Designing a small binder for a Deinococcus HARE-type domain

How does a small protein grip a surface that offers little grease to bury? This site on the HTH HARE-type domain-containing protein from Deinococcus is largely polar, with histidines, amides and lysines spread over helices and loops among a few hydrophobic side chains. A binder has to repay the cost of displacing water from these groups with a close fit and well-placed polar partners. All structures and outcomes here are model predictions, and experiments might show something different.

Target sequence: MKHAWQYVLKAAKTLHAQGQATFSPQQIVEVALGLGWAGKPQTVQHHVCNQMRADISNAPYPYLDYLGSATYRLNEEGKRAAEGL

Starting minibinder, 94 residues: QNKFKYPKNVKSFDDLKLQATNFSWPLLRTVGVDDDDKIYDSLKDIVDAELNGDEEKLKKILKKFDLSKEQKEKAIEIFRKNVKYVKKQKKRLQ

Folding the sequences together gives this model.
């Protein structure tokens, strides 16, 4: 894995396997670090909050639904993209 | 190929900044910057340059990357489109 969006998808899959259907940006950051993300935690957090929110127009990686109150989930495109990792 | 589209109308200057943040990410990715941290580190400055129409600031930012002349020209082309949209939205919000 190379890019932050891939680490976010893997982190979300990990949390789902642990029984969490939803997650916060901080939970994703913590899991992504444990999966070997070597860059800045802020880069991962920014992806969850901006580049990966499907409700933001032209998000480049629209794999997350924002549910309000810092709560996110994989959408159907995100589930499919995660399976390709 | 997916076509990039600007949002039709932003709701506020805060919304404009959010949208600018999102369409500034592909500016560097499209011209070949592969390091997500480097894009993230430059993002605030690129957005500020777009909000102010400051092409010289963008050119200084681009010097931090190992880009060809053609890649820099493409980045400037994208920047000019982004600035045109930003200017239109700023005028509409007044």
């Amino acid at each position: 894995m190379k890019h932050a969006w891939q680490y976010v998808l893997k982190a979300a899959k990990t949390l789902h396997a642990q029984g969490q259907a939803t997650f916060s940006p901080q939970q994703i950051v913590e899991v992504a670090l444990g999966l070997g993300w070597a860059g800045k935690p802020q880069t991962v957090q920014h992806h969850v909050c901006n580049q990966m929110r499907a409700d933001i127009s032209n998000a480049p990686y629209p794999y997350l639904d924002y549910l309000g109150s810092a709560t996110y989930r994989l959408n159907e495109e995100g589930k499919r993209a995660a399976e390709g990792l | 190929q997916n076509k990039f589209k600007y949002p039709k109308n932003v709701k506020s200057f805060d919304d404009l900044k959010l949208q600018a943040t999102n369409f500034s990410w592909p500016l560097l990715r499209t011209v070949g910057v592969d390091d997500d941290d480097k894009i993230y580190d430059s993002l605030k400055d690129i957005v500020d340059a777009e909000l102010n129409g400051d092409e010289e600031k963008l050119k200084k930012i681009l010097k931090k990357f190992d880009l060809s002349k053609e890649q820099k020209e493409k980045a400037i082309e994208i920047f000019r489109k982004n600035v045109k949209y930003v200017k239109k939205q700023k005028k509409r919000l007044q």

The binder meets the target mainly through its first two helices and nearby loops. Every edit is to the binder, and each variant is compared with the parent sequence, meaning the best design so far.

Is the interaction likely to be reinforced by L to H at position 18? Prediction: no, likely undermined. In the first helix, the binder's L18 rests against target I56. Histidine only grazes I56 and N50, and binder N22 loses its hydrogen bond to target Q51. A polar ring may be a poorer neighbour for isoleucine, and the parent sequence stays.

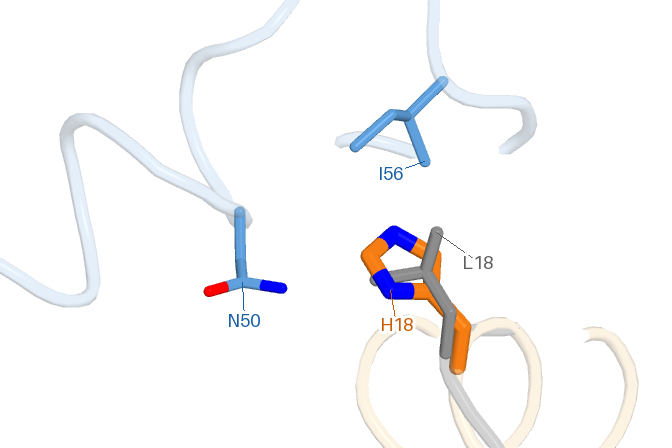
L to H at position 18 near target N50 and I56, with the old side chain gray, the new one orange and target residues blue. Each close-up shows one of several predicted models, with close polar atoms joined by dashes; some don't hold up in repeat predictions, and the text doesn't count them.

Is the variant with W to Y at position 25 and L to V at position 43 going to bind worse? Prediction: yes, much worse. Tyrosine keeps the first-helix tryptophan's contacts with target H47 and Q51, reaches H46 and hydrogen-bonds to H47. In the second helix, the shorter valine loses leucine's hold on target H46. That gap may matter, but the two effects cannot be separated, and neither edit is kept.

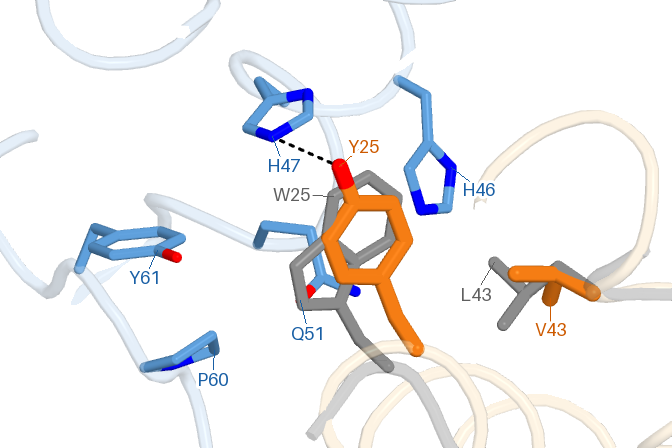
W to Y at position 25 and L to V at position 43, with target H46, H47 and Q51.

Does D to N at position 36 favour binding or disfavour it? Prediction: it strongly disfavours it. The binder's D36, in the second helix, lies against target H3 and H47 and hydrogen-bonds to the backbone of A4. With asparagine, no reliable bound arrangement emerges. The two side chains are almost the same size, so the charge or the hydrogen-bond-accepting oxygens probably matter. Aspartate stays.

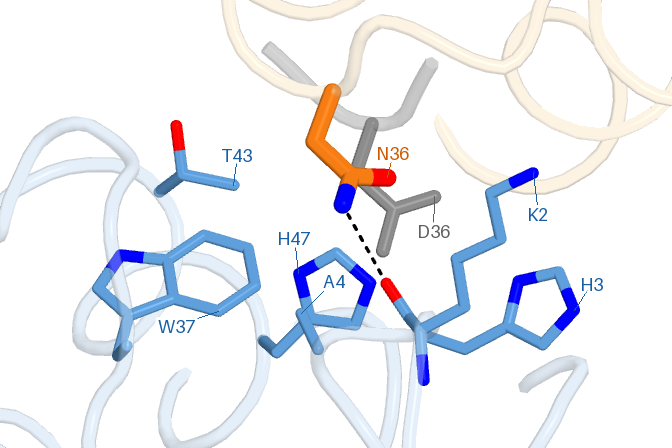
D to N at position 36, with target H3, A4 and H47.

Where does the variant with N to A at position 22 stand relative to the parent sequence? Prediction: ahead of it. Asparagine touches target N50 and I56 and hydrogen-bonds to Q51, whereas alanine simply sits against N58. Meanwhile, binder T21 gains contact with target N50, and binder W25 with target H46. A small, helix-friendly residue may let the first helix settle more comfortably. This variant becomes the parent sequence.

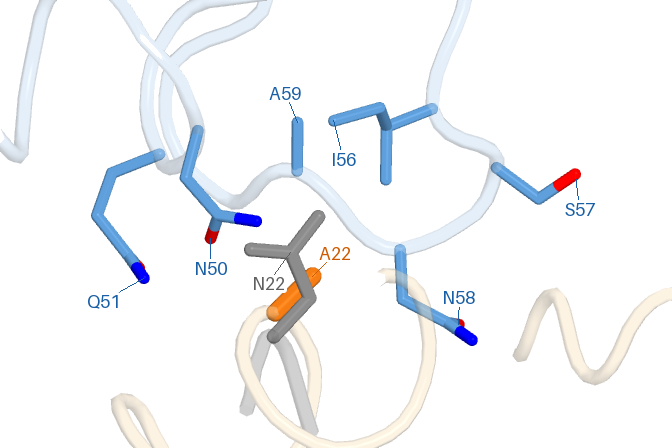
N to A at position 22, with target N50, Q51, I56 and N58.

Is the interaction likely to be reinforced by N to S at position 2 together with Q to E at position 19? Prediction: yes, likely reinforced. Position 2, in a loop, has no lasting target contact in either form. At position 19, glutamine only skims the target's I56 to N58 loop, while glutamate packs against it and hydrogen-bonds to the S57 and N58 backbone and the N58 side chain. Those bonds are a tempting explanation, but neither edit is tested alone. Both are carried forward.

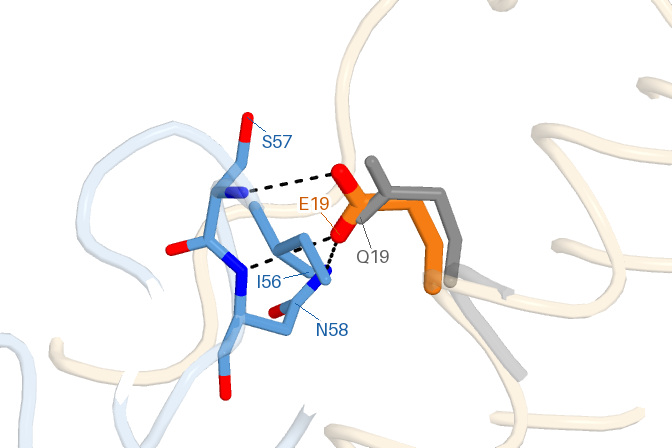
Q to E at position 19, with target I56, S57 and N58.

Will the variant with L to F at position 18 and Y to R at position 40 bind worse? Prediction: yes, far worse. In the parent sequence, the backbone of L18 hydrogen-bonds to target N50, and the second helix's Y40 lies across target Q42, T43 and H46. The variant finds no dependable placement. Replacing a flat ring with a flexible cation may spoil that fit, though phenylalanine could also contribute. Both edits are dropped.

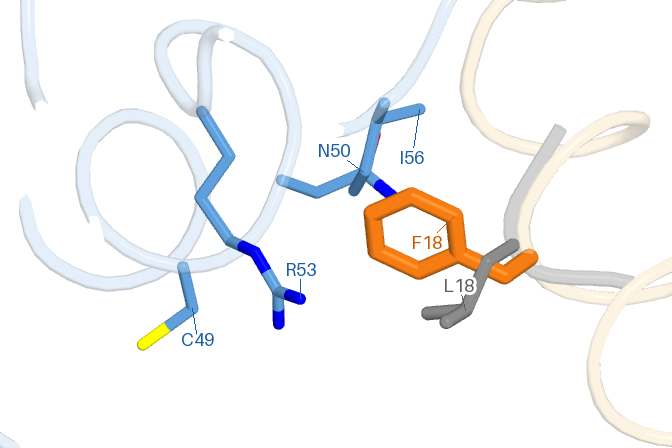
L to F at position 18, with the variant laid onto the earlier design's pose near target N50, R53 and I56.

Do A to Y at position 22 and F to T at position 23 favour binding or disfavour it? Prediction: they disfavour it heavily. Both original residues touch target N58. Tyrosine instead meets N50, Q51 and I56, and threonine makes no stable contact. Binder L18 also loses its backbone bond to target N50. Extra bulk at 22 may displace the helix, or the ring at 23 may be missed. The parent sequence stands.

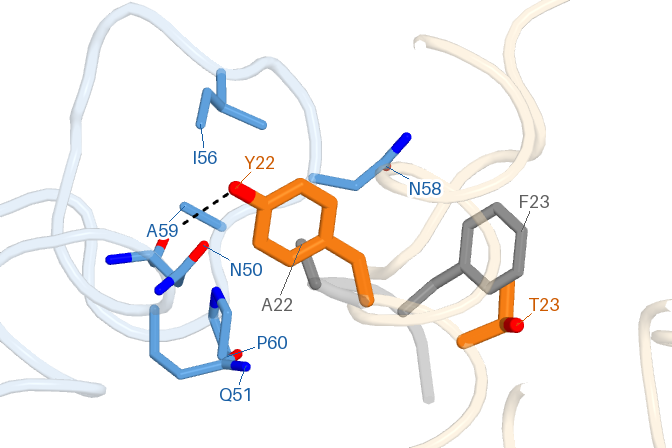
A to Y at position 22 and F to T at position 23, with target N50, Q51, I56 and N58.

Where does D to M at position 37 leave the binder relative to the parent sequence? Prediction: far behind it. The binder's D37, in the second helix, fits against target G39 and K40 and hydrogen-bonds to the K40 backbone and to T43. Methionine touches target W37 and G39 but makes neither bond. Hydrophobic contact appears to be a poor substitute for the carboxylate, which is retained.

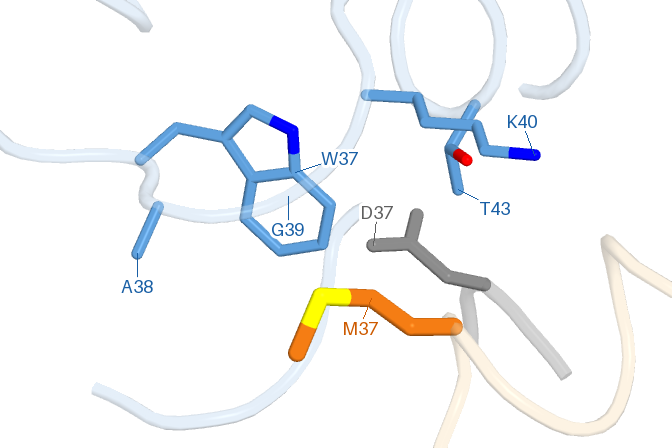
D to M at position 37, with target W37, G39, K40 and T43.

Are A to N at position 22 and F to L at position 23 likely to reinforce the interaction? Prediction: no, they likely undermine it. The restored asparagine hydrogen-bonds to target Q51 and the N50 backbone, and leucine still touches N58. However, binder L18, E19 and T21 give up contacts with target N50 or I56. This fits the earlier preference for alanine, although leucine may share the cost. Neither edit is kept.

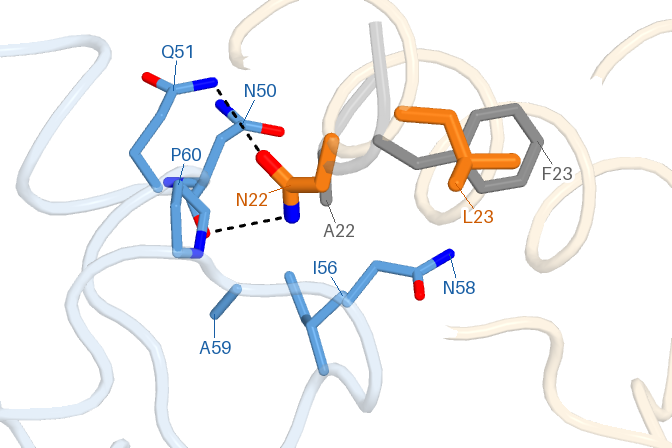
A to N at position 22 and F to L at position 23, with target N50, Q51 and N58.

Is the variant with L to Y at position 18 and R to L at position 29 going to bind worse? Prediction: yes, worse. Tyrosine keeps the backbone bond to target N50 and adds contact with I56. Farther along the first helix, leucine gives up arginine's contact with target H3 and only brushes Y61. Hydrogen bonds from binder E19, W25 and D34 also disappear, perhaps outweighing the added packing. The parent sequence is unchanged.

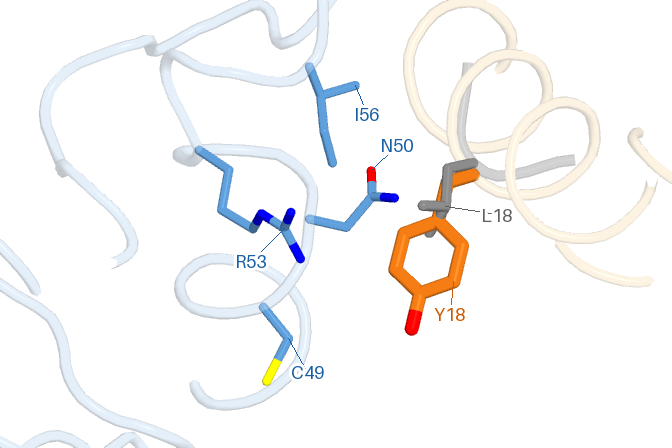
L to Y at position 18, with target N50, R53 and I56.

Does D to W at position 37 favour binding or disfavour it? Prediction: it greatly disfavours it. Aspartate bonds to target T43 and the K40 backbone, whereas the tryptophan variant has no trustworthy bound position. As with methionine, a larger, uncharged side chain seems ill suited to this polar spot. Aspartate remains.

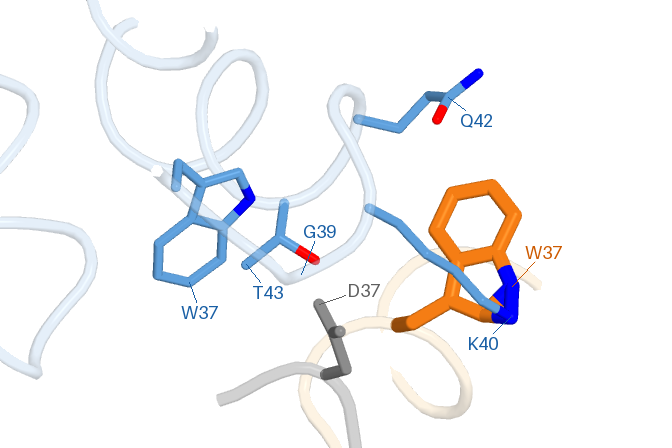
D to W at position 37, with target G39, K40 and T43.

How does the variant with W to T at position 25 and R to L at position 29 compare with the parent sequence? Prediction: level with it. Threonine gives up tryptophan's contacts with target H46, H47 and Y61, but hydrogen-bonds to Q51 and touches P60. Leucine leaves target H3, which gains a bond from binder D36. Such exchanges may offset one another, and neither original side chain looks indispensable. The edits are not adopted.

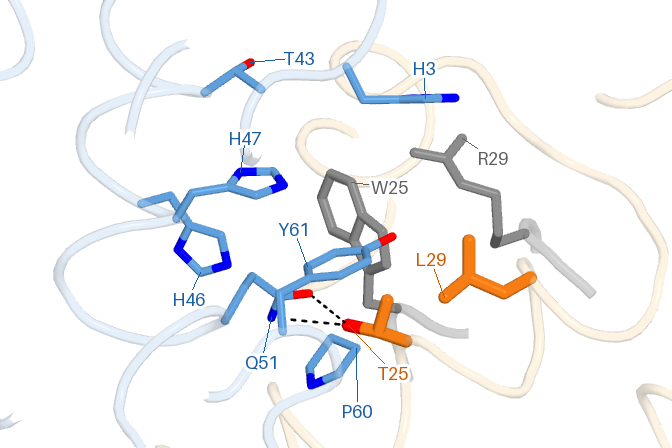
W to T at position 25 and R to L at position 29, with target H3, H47, Q51, P60 and Y61.

Is the interaction likely to be reinforced by E to K at position 73? Prediction: no, likely left as is. This fourth-helix position makes no regular target contact with either charge, which plausibly explains the indifference. Binder W25 loses its bond to target Y61 without evident cost. The edit is set aside.

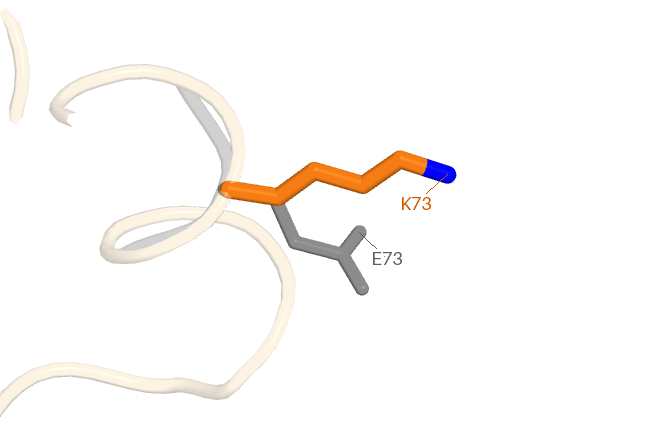
E to K at position 73, with no target residue close enough to be drawn.

Will the variant with D to E at position 34 bind worse? Prediction: no, about equally. From the loop before the second helix, aspartate forms a salt bridge with target K2 and hydrogen-bonds to H3. The longer glutamate keeps only a bond to H3, while binder R29 gains bonds to target H3 and Y61, possibly compensating. The parent sequence keeps aspartate.

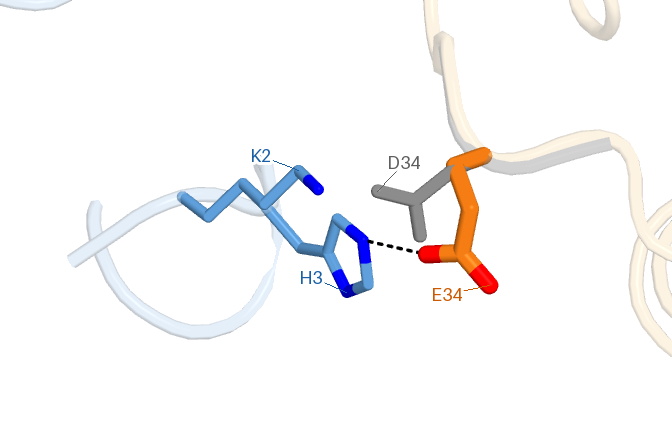
D to E at position 34, with target K2 and H3.

Does L to F at position 43 favour binding or disfavour it? Prediction: neither, it seems. Both side chains lie against target H46, a contact valine loses in the earlier pair. Either hydrophobic group apparently has enough reach, and the aromatic ring brings no clear benefit. Leucine stays.

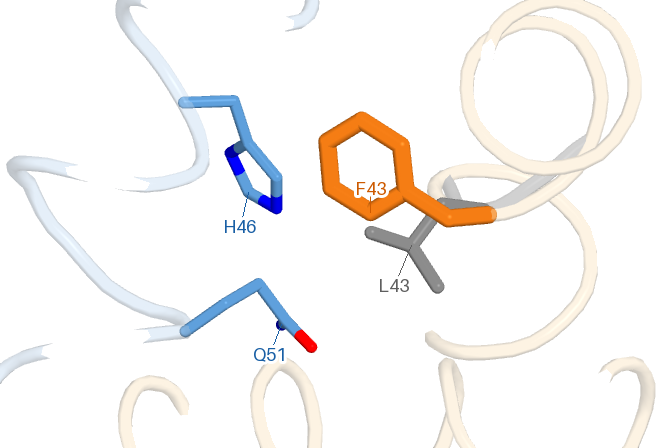
L to F at position 43, with target H46 and Q51.

Where does L to M at position 18 put the binder relative to the parent sequence? Prediction: about level. Methionine preserves the backbone bond to target N50 and adds contact with I56. A flexible, nonpolar chain seems an adequate stand-in for leucine, but the edit is not carried forward.

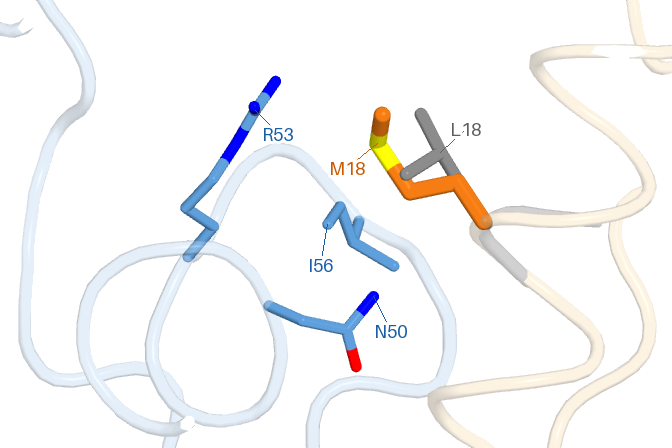
L to M at position 18, with target N50, R53 and I56.

Is E to K at position 19 likely to reinforce the interaction? Prediction: no, it likely changes little. Lysine loses glutamate's hydrogen bonds to target S57 and N58 and only glances off I56, while binder R29 gains a bond to target Y61. The contacts do not readily explain this tolerance, which cautions against crediting glutamate's bonds for the earlier gain. The parent sequence keeps glutamate.

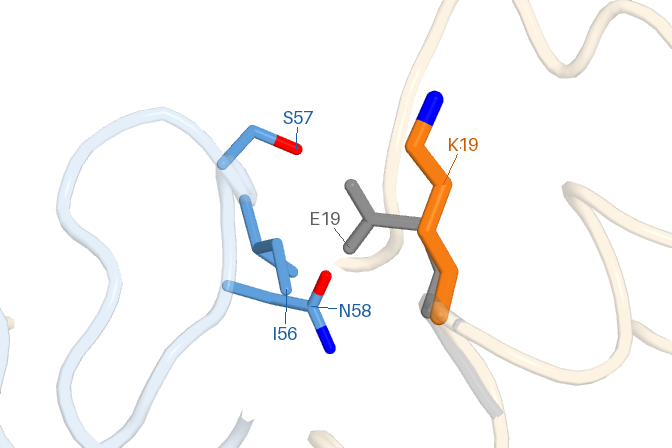
E to K at position 19, with target I56, S57 and N58.

Is the variant with L to H at position 18 and Y to N at position 40 going to bind worse? Prediction: yes, by a wide margin. No convincing complex forms to replace the parent's contacts with target N50, Q42, T43 and H46. Histidine alone costs less in an earlier background, so losing the tyrosine ring probably adds to the damage. Both edits are discarded.

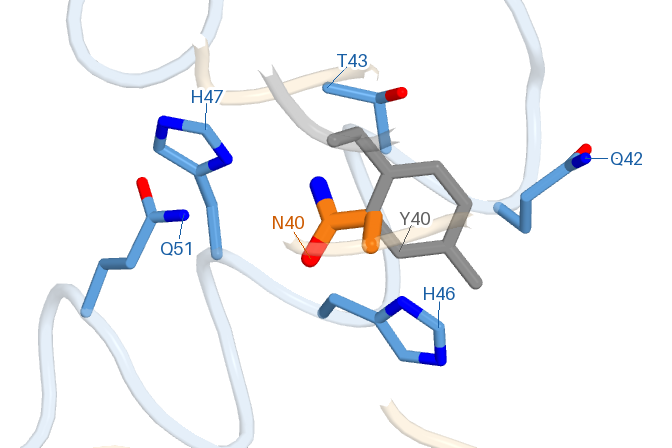
Y to N at position 40, with target Q42, T43 and H46.

Does P to K at position 26 favour binding or disfavour it? Prediction: it favours it. Proline sits in the first helix without a steady target contact. Lysine packs against target N58 and hydrogen-bonds to its backbone and side chain, although binder A22, R29 and D34 lose some contacts. The gain may come from lysine's reach, from removing a proline that disrupts helical hydrogen bonding, or from both. The edit is kept.

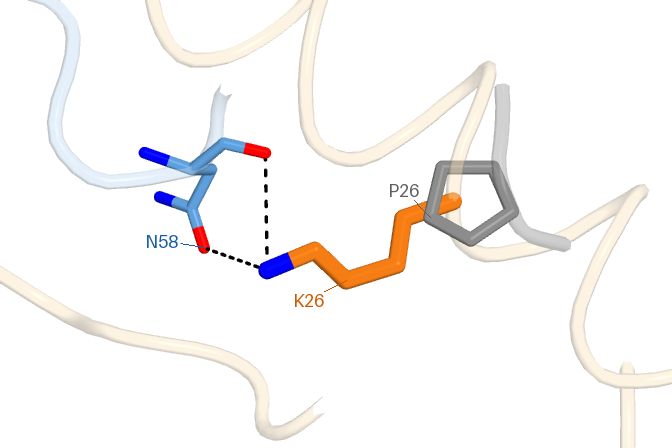
P to K at position 26, with target N58.

That variant is the best overall, with a confidently modelled interface and far better predicted binding than the start. It carries N to S at position 2, Q to E at position 19, N to A at position 22 and P to K at position 26.

Final sequence: QSKFKYPKNVKSFDDLKLEATAFSWKLLRTVGVDDDDKIYDSLKDIVDAELNGDEEKLKKILKKFDLSKEQKEKAIEIFRKNVKYVKKQKKRLQ

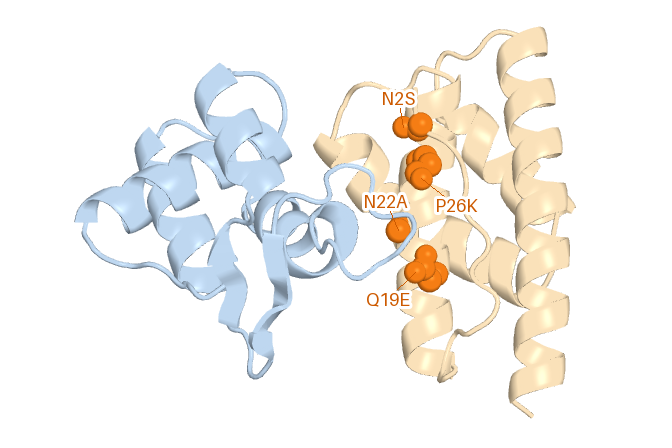
The whole final complex, with the target pale blue, the binder pale orange and the side chains that differ from the start as orange spheres.

What does this target want from a binder? The predictions favour short acidic side chains in the second helix: D36 against target H3 and the A4 backbone, and D37 against target T43 and the K40 backbone. They also support keeping Y40 across target Q42, T43 and H46, though it is only changed in pairs, and leucine or phenylalanine at 43 to reach target H46.

In the first helix, the predictions favour leucine or methionine at 18 beside target I56, a small alanine at 22, and lysine at 26 to bond with target N58. Binder positions 19, 25, 29 and 34 tolerate at least some change. The predictions argue against neutralising D36, putting large hydrophobic groups at 37, placing histidine at 18 or enlarging 22, and against assuming that an extra hydrogen bond will improve predicted binding.